Q: The target is a YCII-related domain protein from unclassified Syntrophaceae, possibly one domain of a longer chain. The binder is an antibody Fv, numbered sequentially along each chain.

Target: MVIITSRYTKPLEVIDSLLAEHRAFLAEHYRQSKFIVSGPQNPRVGGAILATVGIDEAREIMKKDPFTVHGAAEYSFIEFTPGSHDPRFACFLK

Starting design: VH: EVQLLESGGGLEQPGGSLRLSCVVSGFTVSSKEMNWVRQAPGKGLEWVAIIGDNGDRKYHADSVKGRFTISRDDSKNTLFLQMNNLRAEDTAVYYCTTRPDLSSSDGEDFWGQGTLVTVSS VL: DIVMTQSPLSLPVSPGEPASISCRSTQSLLYLELNLVDWYLQKPGQSPQLLIYLNSKRASGVPDRFSGSGSGTYFTLKISRVEAEDFGVYYCVQALLRELTFGQGTKLEIK

Backbone model:
């Protein structure tokens, strides 16, 4: 499982202009059950994604993100093994 | 330059088995989700099965679950459909296909020409 | 499960006339501000081909006489002027879930 974080490298106006394409990218990976949850950081300096895939696959996936394609964000990856979880979260660990 | 070429269709009796193949050229079979979709004569399209690009996730339509198995061989760049315990209602043209990938924004899908399976007693 | 219901099932039209095909889903296809419906055309003797994805985006090489619209559970494919190459069977497809769910098809045929 991978925690993916981003830092925006362009103004929020550029990020906002890419949101529709970014949402299509997210929708594809939710549909494939590769992403669990995503959203902007507080404060809005980047975003976060929780992914079900391994770190090498997560890196390949994020190359397709419109923010990456347009040079608007940089990503960091933390891979971890789920050791424990809320029982309601079990459906994401299969 | 992209081609999906189905084969392995034919005539079979109820309860019999067939294995369909789809040879892929122009992309690596592990780079995309791959589907089988069928069309009974004079009927509409029916989804049969999907395999994820990493090969871990396989899903089958309820009408074929337990009888059909989607698989692939990455070394041969080939998608398969193993069809067991065939029924008359499995008679159809079987297509291998891809979906539009929303992350690529290219708006393309690929379909083979199809292979006919006829199940008749 | 999502059911996709098309109307009409047969649409006779003369070349040069407009055509409109509707598709209704049993669940909302609105997700992340996107309407996750695709449209396909199957010409006689051919494999299906993608026309419209994400409700309103034309696939590569698709002429601008084709347009998609709608939101949530109700979607429309319009052809502003039907051409000879447009006859065949049109399918709507939900793109929300992993499995493909096709509508029954609408046969666009010469009046």

How does it sit?

A: Mainly along the target helix that includes Arg23 through Gln32. In CDR-L1, VL Tyr31, Leu32 and Leu34 cover a patch formed by target Arg23, Ala24, Leu26, Ala27 and Tyr30, while VL Glu33 forms a salt bridge with Arg23. CDR-H3 lies against target Ala24, Phe25, Glu28 and Arg31. VH Glu33 pairs with target Arg31, and CDR-H2 reaches the loop at target Ser33 and Lys34.

All structures and binding effects here come from a prediction model, not from experiments. Each mutant is compared with the parent, the best design up to that point.

Q: What does VH Asp106→Thr do? That CDR-H3 aspartate has no stable contact with the target.

A: Predicted affinity increases, and this mutant becomes the parent. Threonine makes no contact either, but the backbone of VH Pro100 now hydrogen-bonds to target Arg31, and VH Leu102 shifts from target Ala24 to Ala27 and Arg31. VH Glu33 loses its salt bridge. Removing the charge may let the loop settle differently.

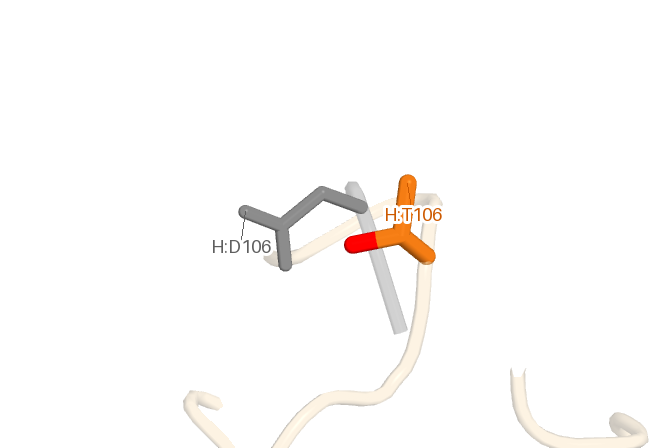
VH Asp106→Thr, with the old side chain gray and the new one orange; target residues, blue in these close-ups, are too distant to appear. Dashes in these pictures mark polar contacts in a single prediction; the text follows the consensus of the predictions, so the two can differ.

Q: VL Leu34 rests against target Arg23 and Ala24. What about Leu34→Ile?

A: This is predicted to weaken binding. Isoleucine keeps those neighbors, but target Arg31 loses VH Leu102 and its hydrogen bonds to the VH Pro100 and VL Ala95 backbones, pairing with VH Glu33 again. Branching closer to the backbone may nudge the helix out of position.

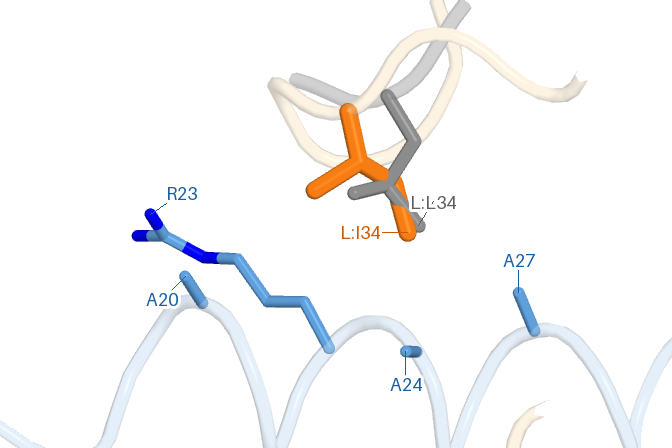
VL Leu34→Ile beside target Ala20, Arg23, Ala24 and Ala27.

Q: Next are VL Glu33→Asp, Val37→Leu and Arg98→Gln. Glu33 leans on and pairs with target Arg23, and Val37 makes no contact. Arg98, in CDR-L3, lies against target Gln32 and hydrogen-bonds to Ser33 and the Arg31 and Gln32 backbone.

A: Predicted affinity decreases. Asp33 keeps only the salt bridge, Leu37 touches nothing, and Gln98 retains just the bond to the target Arg31 backbone. Losing arginine's reach at the helix end is a plausible cost, though the swaps cannot be separated.

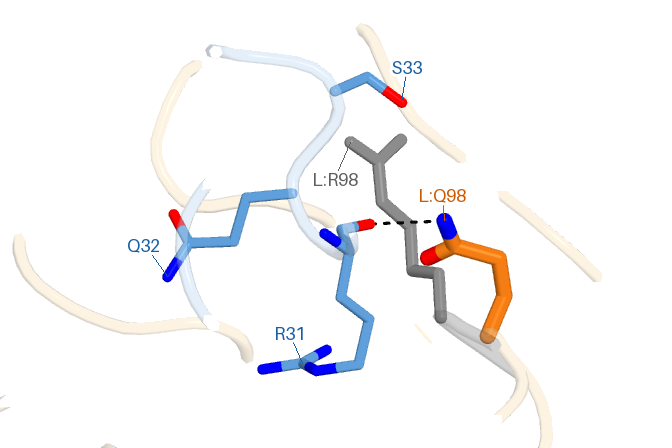
VL Arg98→Gln near target Arg31, Gln32 and Ser33.

Q: What if VL Arg98→Val comes with VL Leu97→Arg and VH Arg99→Leu? Besides Arg98's hydrogen bonds, that affects Leu97, which grazes target Arg31, and Arg99, which lies against it despite their like charges.

A: The combination is predicted to weaken binding. VH Leu99 and VL Arg97 make no stable contact. VL Val98 touches target Arg31, but its side chain cannot hydrogen-bond. Any relief from repulsion seems outweighed by the lost interactions.

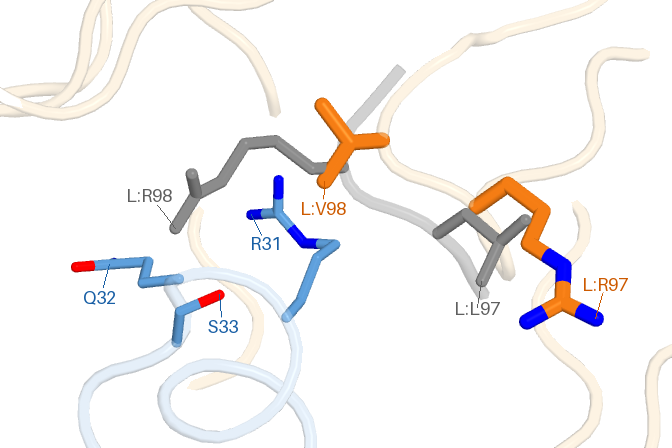
VL Arg98→Val and Leu97→Arg near target Arg31, Gln32 and Ser33.

Q: And just VL Glu33→Asp and Leu97→Arg, at the contacts with target Arg23 and Arg31 respectively?

A: Predicted affinity decreases. Asp33 holds the salt bridge with less packing, and Arg97 stays clear of the target. Target Arg31 loses its bonds to the VH Pro100 and VL Ala95 backbones, which may be the greater cost.

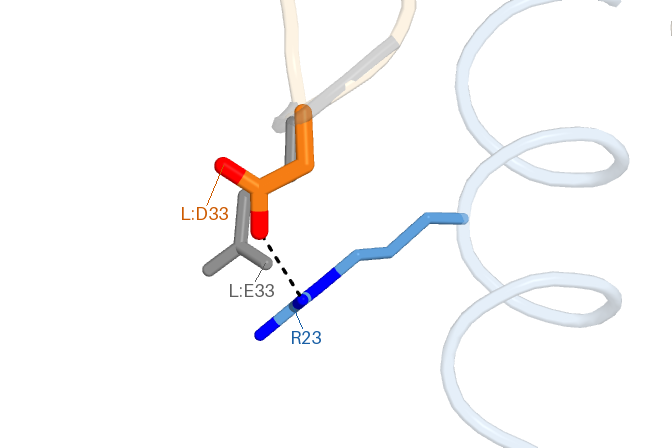
VL Glu33→Asp beside target Arg23.

Q: Now VL Leu97→Arg joins VL Tyr31→Phe and VH Asp53→Thr. Tyr31 lies against target Ala27 and Tyr30, while Asp53 pairs with target Lys34 but sits near Glu57.

A: These are predicted to strengthen binding, and all three pass into the parent. VH Thr53 hydrogen-bonds to target Lys34 without placing a negative charge near Glu57. VL Phe31 keeps the ring's contacts, and VL Arg97 only brushes target Arg31. Less repulsion and a more hydrophobic ring could both help, but neither is isolated here.

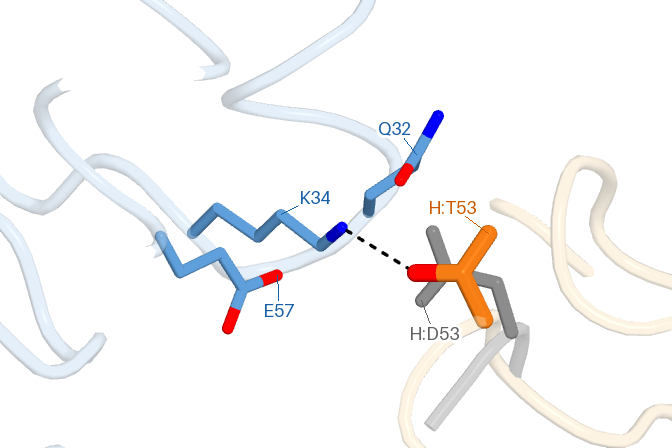
VH Asp53→Thr among target Gln32, Lys34 and Glu57.

Q: On that parent, what about VL Glu33→Asp, opposite target Arg23, with VL Leu100→Met, where the leucine has no target contact?

A: Predicted affinity increases, so both swaps are carried forward. Asp33 keeps the salt bridge while giving up some packing, and Met100 stays off the target. The contacts do not explain the gain. Asp33 also appears in mutants that fare worse, so its companions seem to matter.

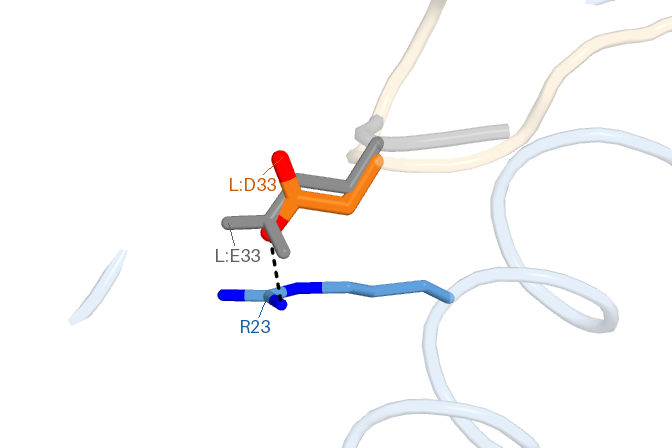
VL Glu33→Asp facing target Arg23.

Q: What does VL Phe31→Tyr do alone, restoring the hydroxyl on the ring against target Ala27 and Tyr30?

A: It is predicted to weaken binding. Tyrosine touches the same residues, and VL Arg98 even gains a bond to the target Arg31 backbone. This isolates a preference for phenylalanine, perhaps because the hydroxyl sheds water without finding a partner.

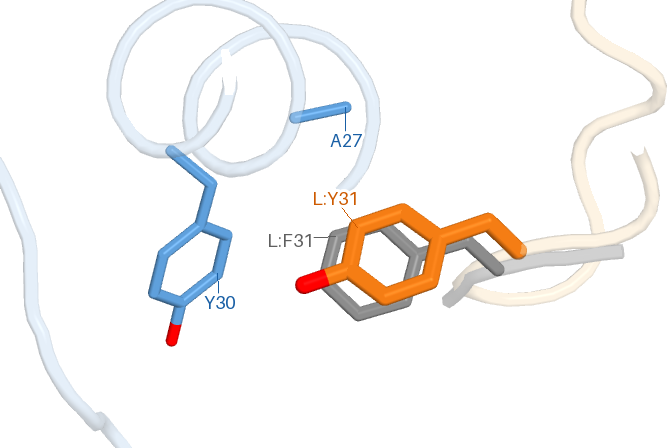
VL Phe31→Tyr against target Ala27 and Tyr30.

Q: Consider VH Glu33→Lys, VH Ser103→Asn and VL Arg98→Tyr. Glu33 touches target Gln32 and sits near Glu28, Ser103 touches target Phe25, and Arg98 lies along Gln32, bonding to its backbone.

A: Predicted affinity decreases. VH Lys33 gains a salt bridge with target Glu28 but now faces the positive Arg31. VH Asn103 adds contact with target Ala24, VL Tyr98 trades Gln32 for Arg31, and VH Thr53 loses its bond to Lys34. With opposite target charges so close together, reversing a charge may simply move the repulsion.

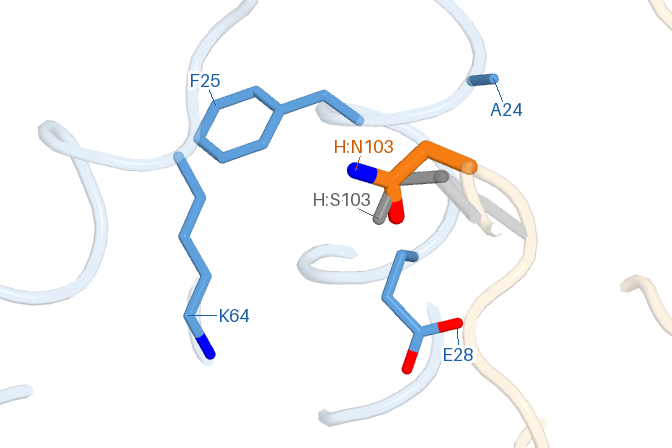
VH Ser103→Asn near target Ala24, Phe25, Glu28 and Lys64.

Q: How about VL Phe31→Ile, Leu32→Arg and Leu36→Asn? Phe31 covers target Ala27 and Tyr30, Leu32 touches those plus Arg23 and Leu26, and Leu36 has no stable contact.

A: Predicted affinity decreases sharply. Ile31 loses touch with the target, Arg32 meets only the like-charged Arg23, and Asn36 just skims Ala27. The hydrophobic patch is largely uncovered, which probably accounts for much of the drop.

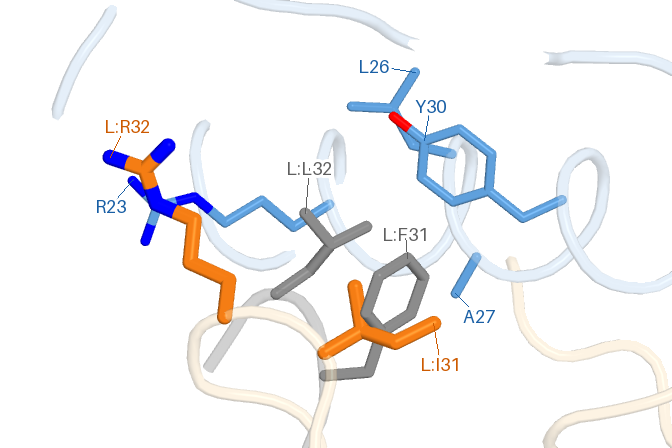
VL Leu32→Arg and Phe31→Ile by target Arg23, Leu26, Ala27 and Tyr30.

Q: VL Asp33 pairs with target Arg23, and VL Arg97 brushes target Arg31. What follows from Asp33→Glu with Arg97→Pro?

A: They are predicted to weaken binding greatly. Glu33 keeps the bridge and adds packing, and Pro97 rests on target Arg31. However, VL Arg98 lets go of target Gln32, and VL Leu32 leaves Arg23. Proline may constrain CDR-L3 and misplace its neighbor, though it is not tested alone.

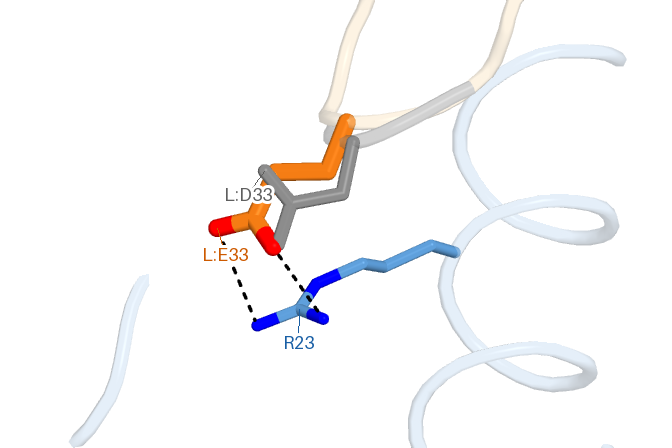
VL Asp33→Glu next to target Arg23.

Q: And VH Leu102→Tyr? The leucine nestles against target Ala27, Glu28 and Arg31, with its backbone hydrogen-bonded to Glu28.

A: Predicted affinity decreases. Tyrosine lies against target Ala24 and Glu28 instead, and the backbone bonds from VH positions 100 and 102 disappear. VH Ser103 gains a bond to target Glu28, but the ring seems too bulky for leucine's niche.

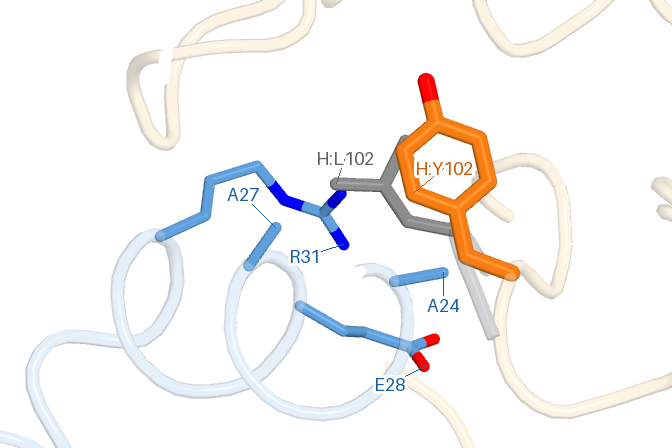
VH Leu102→Tyr along target Ala24, Ala27, Glu28 and Arg31.

Q: What of VH Arg99→Thr, VL Phe31→Leu and VL Asn55→Ala? Arg99 lies against target Arg31, Phe31 against Ala27 and Tyr30, and Asn55, in CDR-L2, is off the target.

A: A large decrease in affinity is predicted. VH Thr99 hardly reaches target Arg31, VL Leu31 keeps Ala27 but loses Tyr30, and VL Ala55 touches nothing. The VH Pro100 bond goes too. The smaller side chains probably leave the helix less well supported.

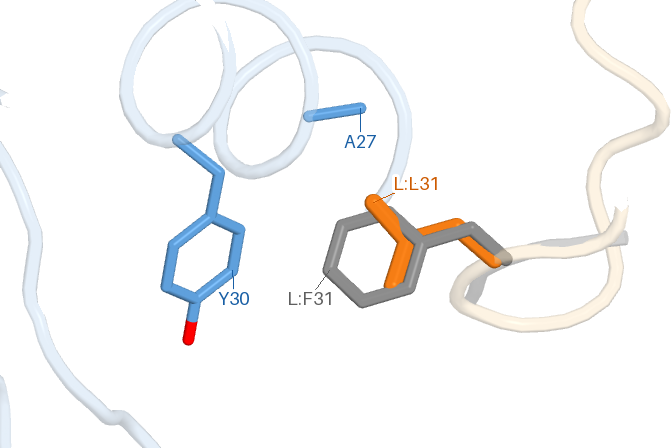
VL Phe31→Leu near target Ala27 and Tyr30.

Q: Take VH Ser103→Met, VL Leu32→Glu and VL Leu96→Tyr. Ser103 touches target Phe25, Leu32 spans the patch from Arg23 to Tyr30, and Leu96 grazes Arg31.

A: This mutant is predicted to weaken binding. VH Met103 adds contact with target Glu28, and VL Tyr96 still only grazes Arg31. VL Glu32 touches target Arg23 without a salt bridge and abandons Leu26, Ala27 and Tyr30. VL Phe31 picks up Leu26, but a charge appears a poor substitute for leucine here.

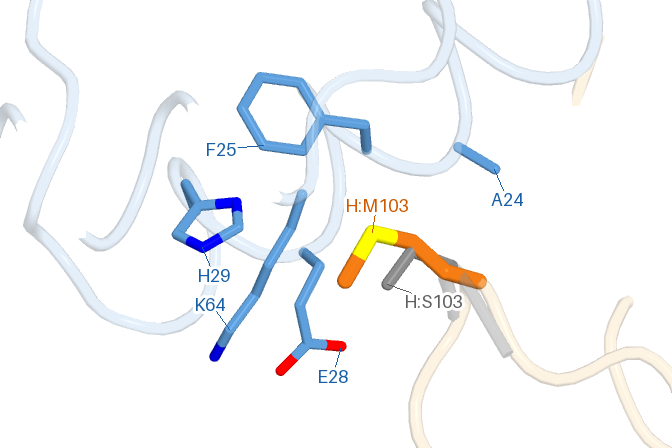
VH Ser103→Met near target Ala24, Phe25, Glu28, His29 and Lys64.

Q: What about VL Leu34→Pro and Arg98→Lys, where Leu34 meets target Arg23 and Ala24 and Arg98 holds Gln32?

A: Predicted affinity decreases steeply. Pro34 keeps leucine's neighbors, but CDR-L1 shifts: VL Phe31 and Asp33 gain contact with target Arg23, while Leu32 comes off Leu26, Ala27 and Tyr30. VL Lys98 makes only glancing contacts and loses the hydrogen bond. Proline may reshape the loop, and positive charge alone seems insufficient at VL 98.

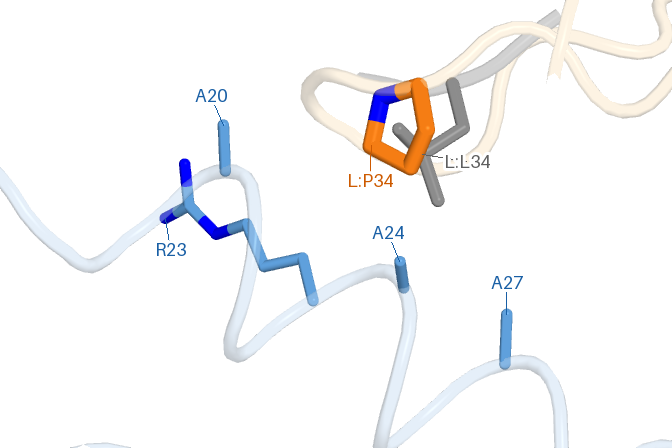
VL Leu34→Pro beside target Ala20, Arg23, Ala24 and Ala27.

Q: Suppose VL Arg98→Lys comes with VH Arg99→Ser and VL Leu32→Tyr. The old residues touch target Gln32, Arg31 and the hydrophobic patch, respectively.

A: Binding is predicted to weaken substantially. VH Ser99 and VL Lys98 scarcely touch target Arg31, and VL Tyr32 reaches only Arg23. Like arginine and glutamate, tyrosine fails to cover the patch, suggesting that VL 32 needs leucine's shape as well as its hydrophobicity.

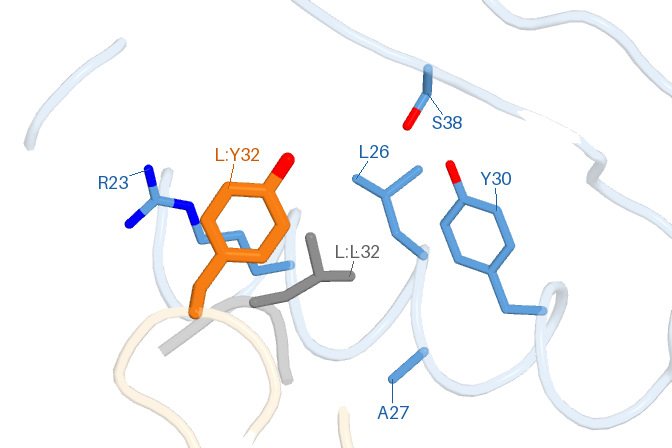
VL Leu32→Tyr by target Arg23, Leu26, Ala27 and Tyr30.

Q: How do VH Thr53→His, VH Asp101→Glu and VL Phe31→Tyr fare? Thr53 bonds to target Lys34, Asp101 lies against the like-charged Glu28, and Phe31 covers Ala27 and Tyr30.

A: Predicted affinity decreases by a wide margin. VH His53 bonds to both target Gln32 and Lys34, VH Glu101 nearly leaves Glu28, and VL Tyr31 keeps the ring's contacts. Tyrosine is already disfavored alone and the lost packing may add to that, but the contacts do not explain so large a drop.

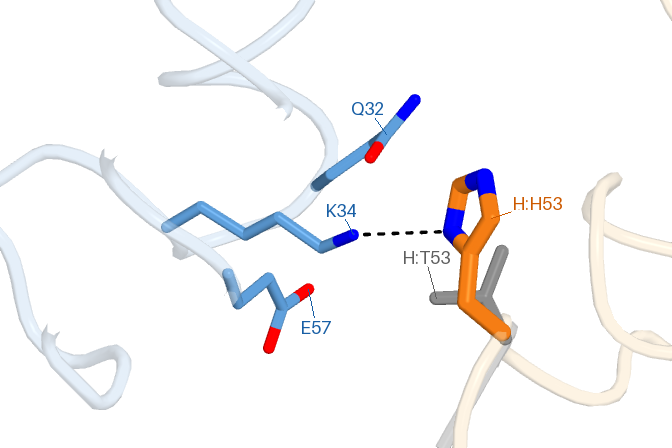
VH Thr53→His among target Gln32, Lys34 and Glu57.

Q: And VH Asp109→Asn, VL Phe31→Gln and VL Arg98→Gln? Asp109 makes no target contact, Phe31 lies against target Ala27 and Tyr30, and Arg98 holds Gln32.

A: Together they are predicted to weaken binding markedly. VH Asn109 stays off the target, and VL Gln98 preserves the bond to the Gln32 backbone. VL Gln31 keeps only Tyr30, and VL Leu32 also loses Ala27, though VL Leu36 now touches it. Losing the ring is a likely cost, but an indirect effect of Asn109 on CDR-H3 is also possible.

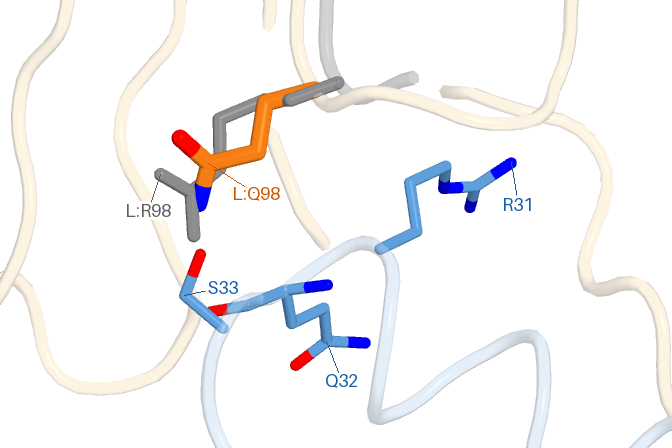
VL Arg98→Gln beside target Arg31, Gln32 and Ser33.

Q: Which design comes out best overall?

A: The parent carrying VH Asp53→Thr and Asp106→Thr with VL Tyr31→Phe, Glu33→Asp, Leu97→Arg and Leu100→Met. Its predicted affinity is far higher than the starting design's, and its interface is modelled with confidence.

Final design: VH: EVQLLESGGGLEQPGGSLRLSCVVSGFTVSSKEMNWVRQAPGKGLEWVAIIGTNGDRKYHADSVKGRFTISRDDSKNTLFLQMNNLRAEDTAVYYCTTRPDLSSSTGEDFWGQGTLVTVSS VL: DIVMTQSPLSLPVSPGEPASISCRSTQSLLFLDLNLVDWYLQKPGQSPQLLIYLNSKRASGVPDRFSGSGSGTYFTLKISRVEAEDFGVYYCVQALRREMTFGQGTKLEIK

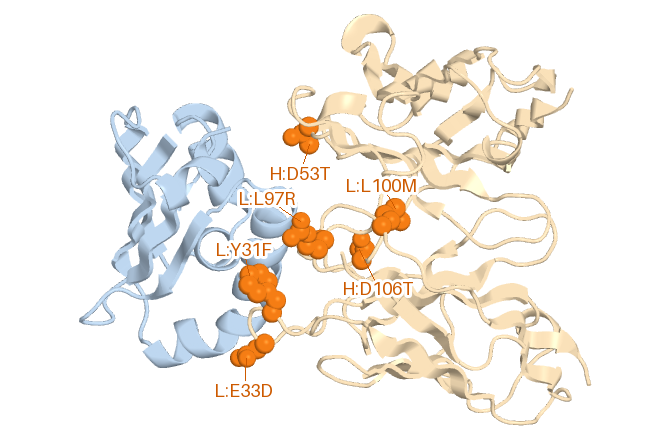
The whole final complex, target pale blue and binder pale orange, with side chains that differ from the start as orange spheres.

Q: What does this target want from a binder?

A: The predictions favor hydrophobic cover for the helix: phenylalanine at VL 31 against target Ala27 and Tyr30, leucines at VL 32 and 34 over the neighboring patch, and leucine at VH 102 among target Ala27, Glu28 and Arg31.

Around that core, they favor an acid at VL 33 for target Arg23, arginine at VL 98 for the Gln32 backbone, and a neutral hydrogen-bonding residue such as threonine at VH 53 for Lys34, although these preferences come from combined swaps. Threonine at VH 106 helps indirectly, apparently by letting the CDR-H3 backbone engage target Arg31. The competing salt bridge from VH Glu33 repeatedly returns in mutants predicted to bind more weakly.

The predictions disfavor tyrosine at VL 31 or VH 102 and isoleucine at VL 34. Mutants with a charge or ring at VL 32, no ring at VL 31, proline at VL 34 or 97, or a smaller residue at VH 99 also fare poorly, so the like charges of VH Arg99 and target Arg31 are not reason enough to separate them.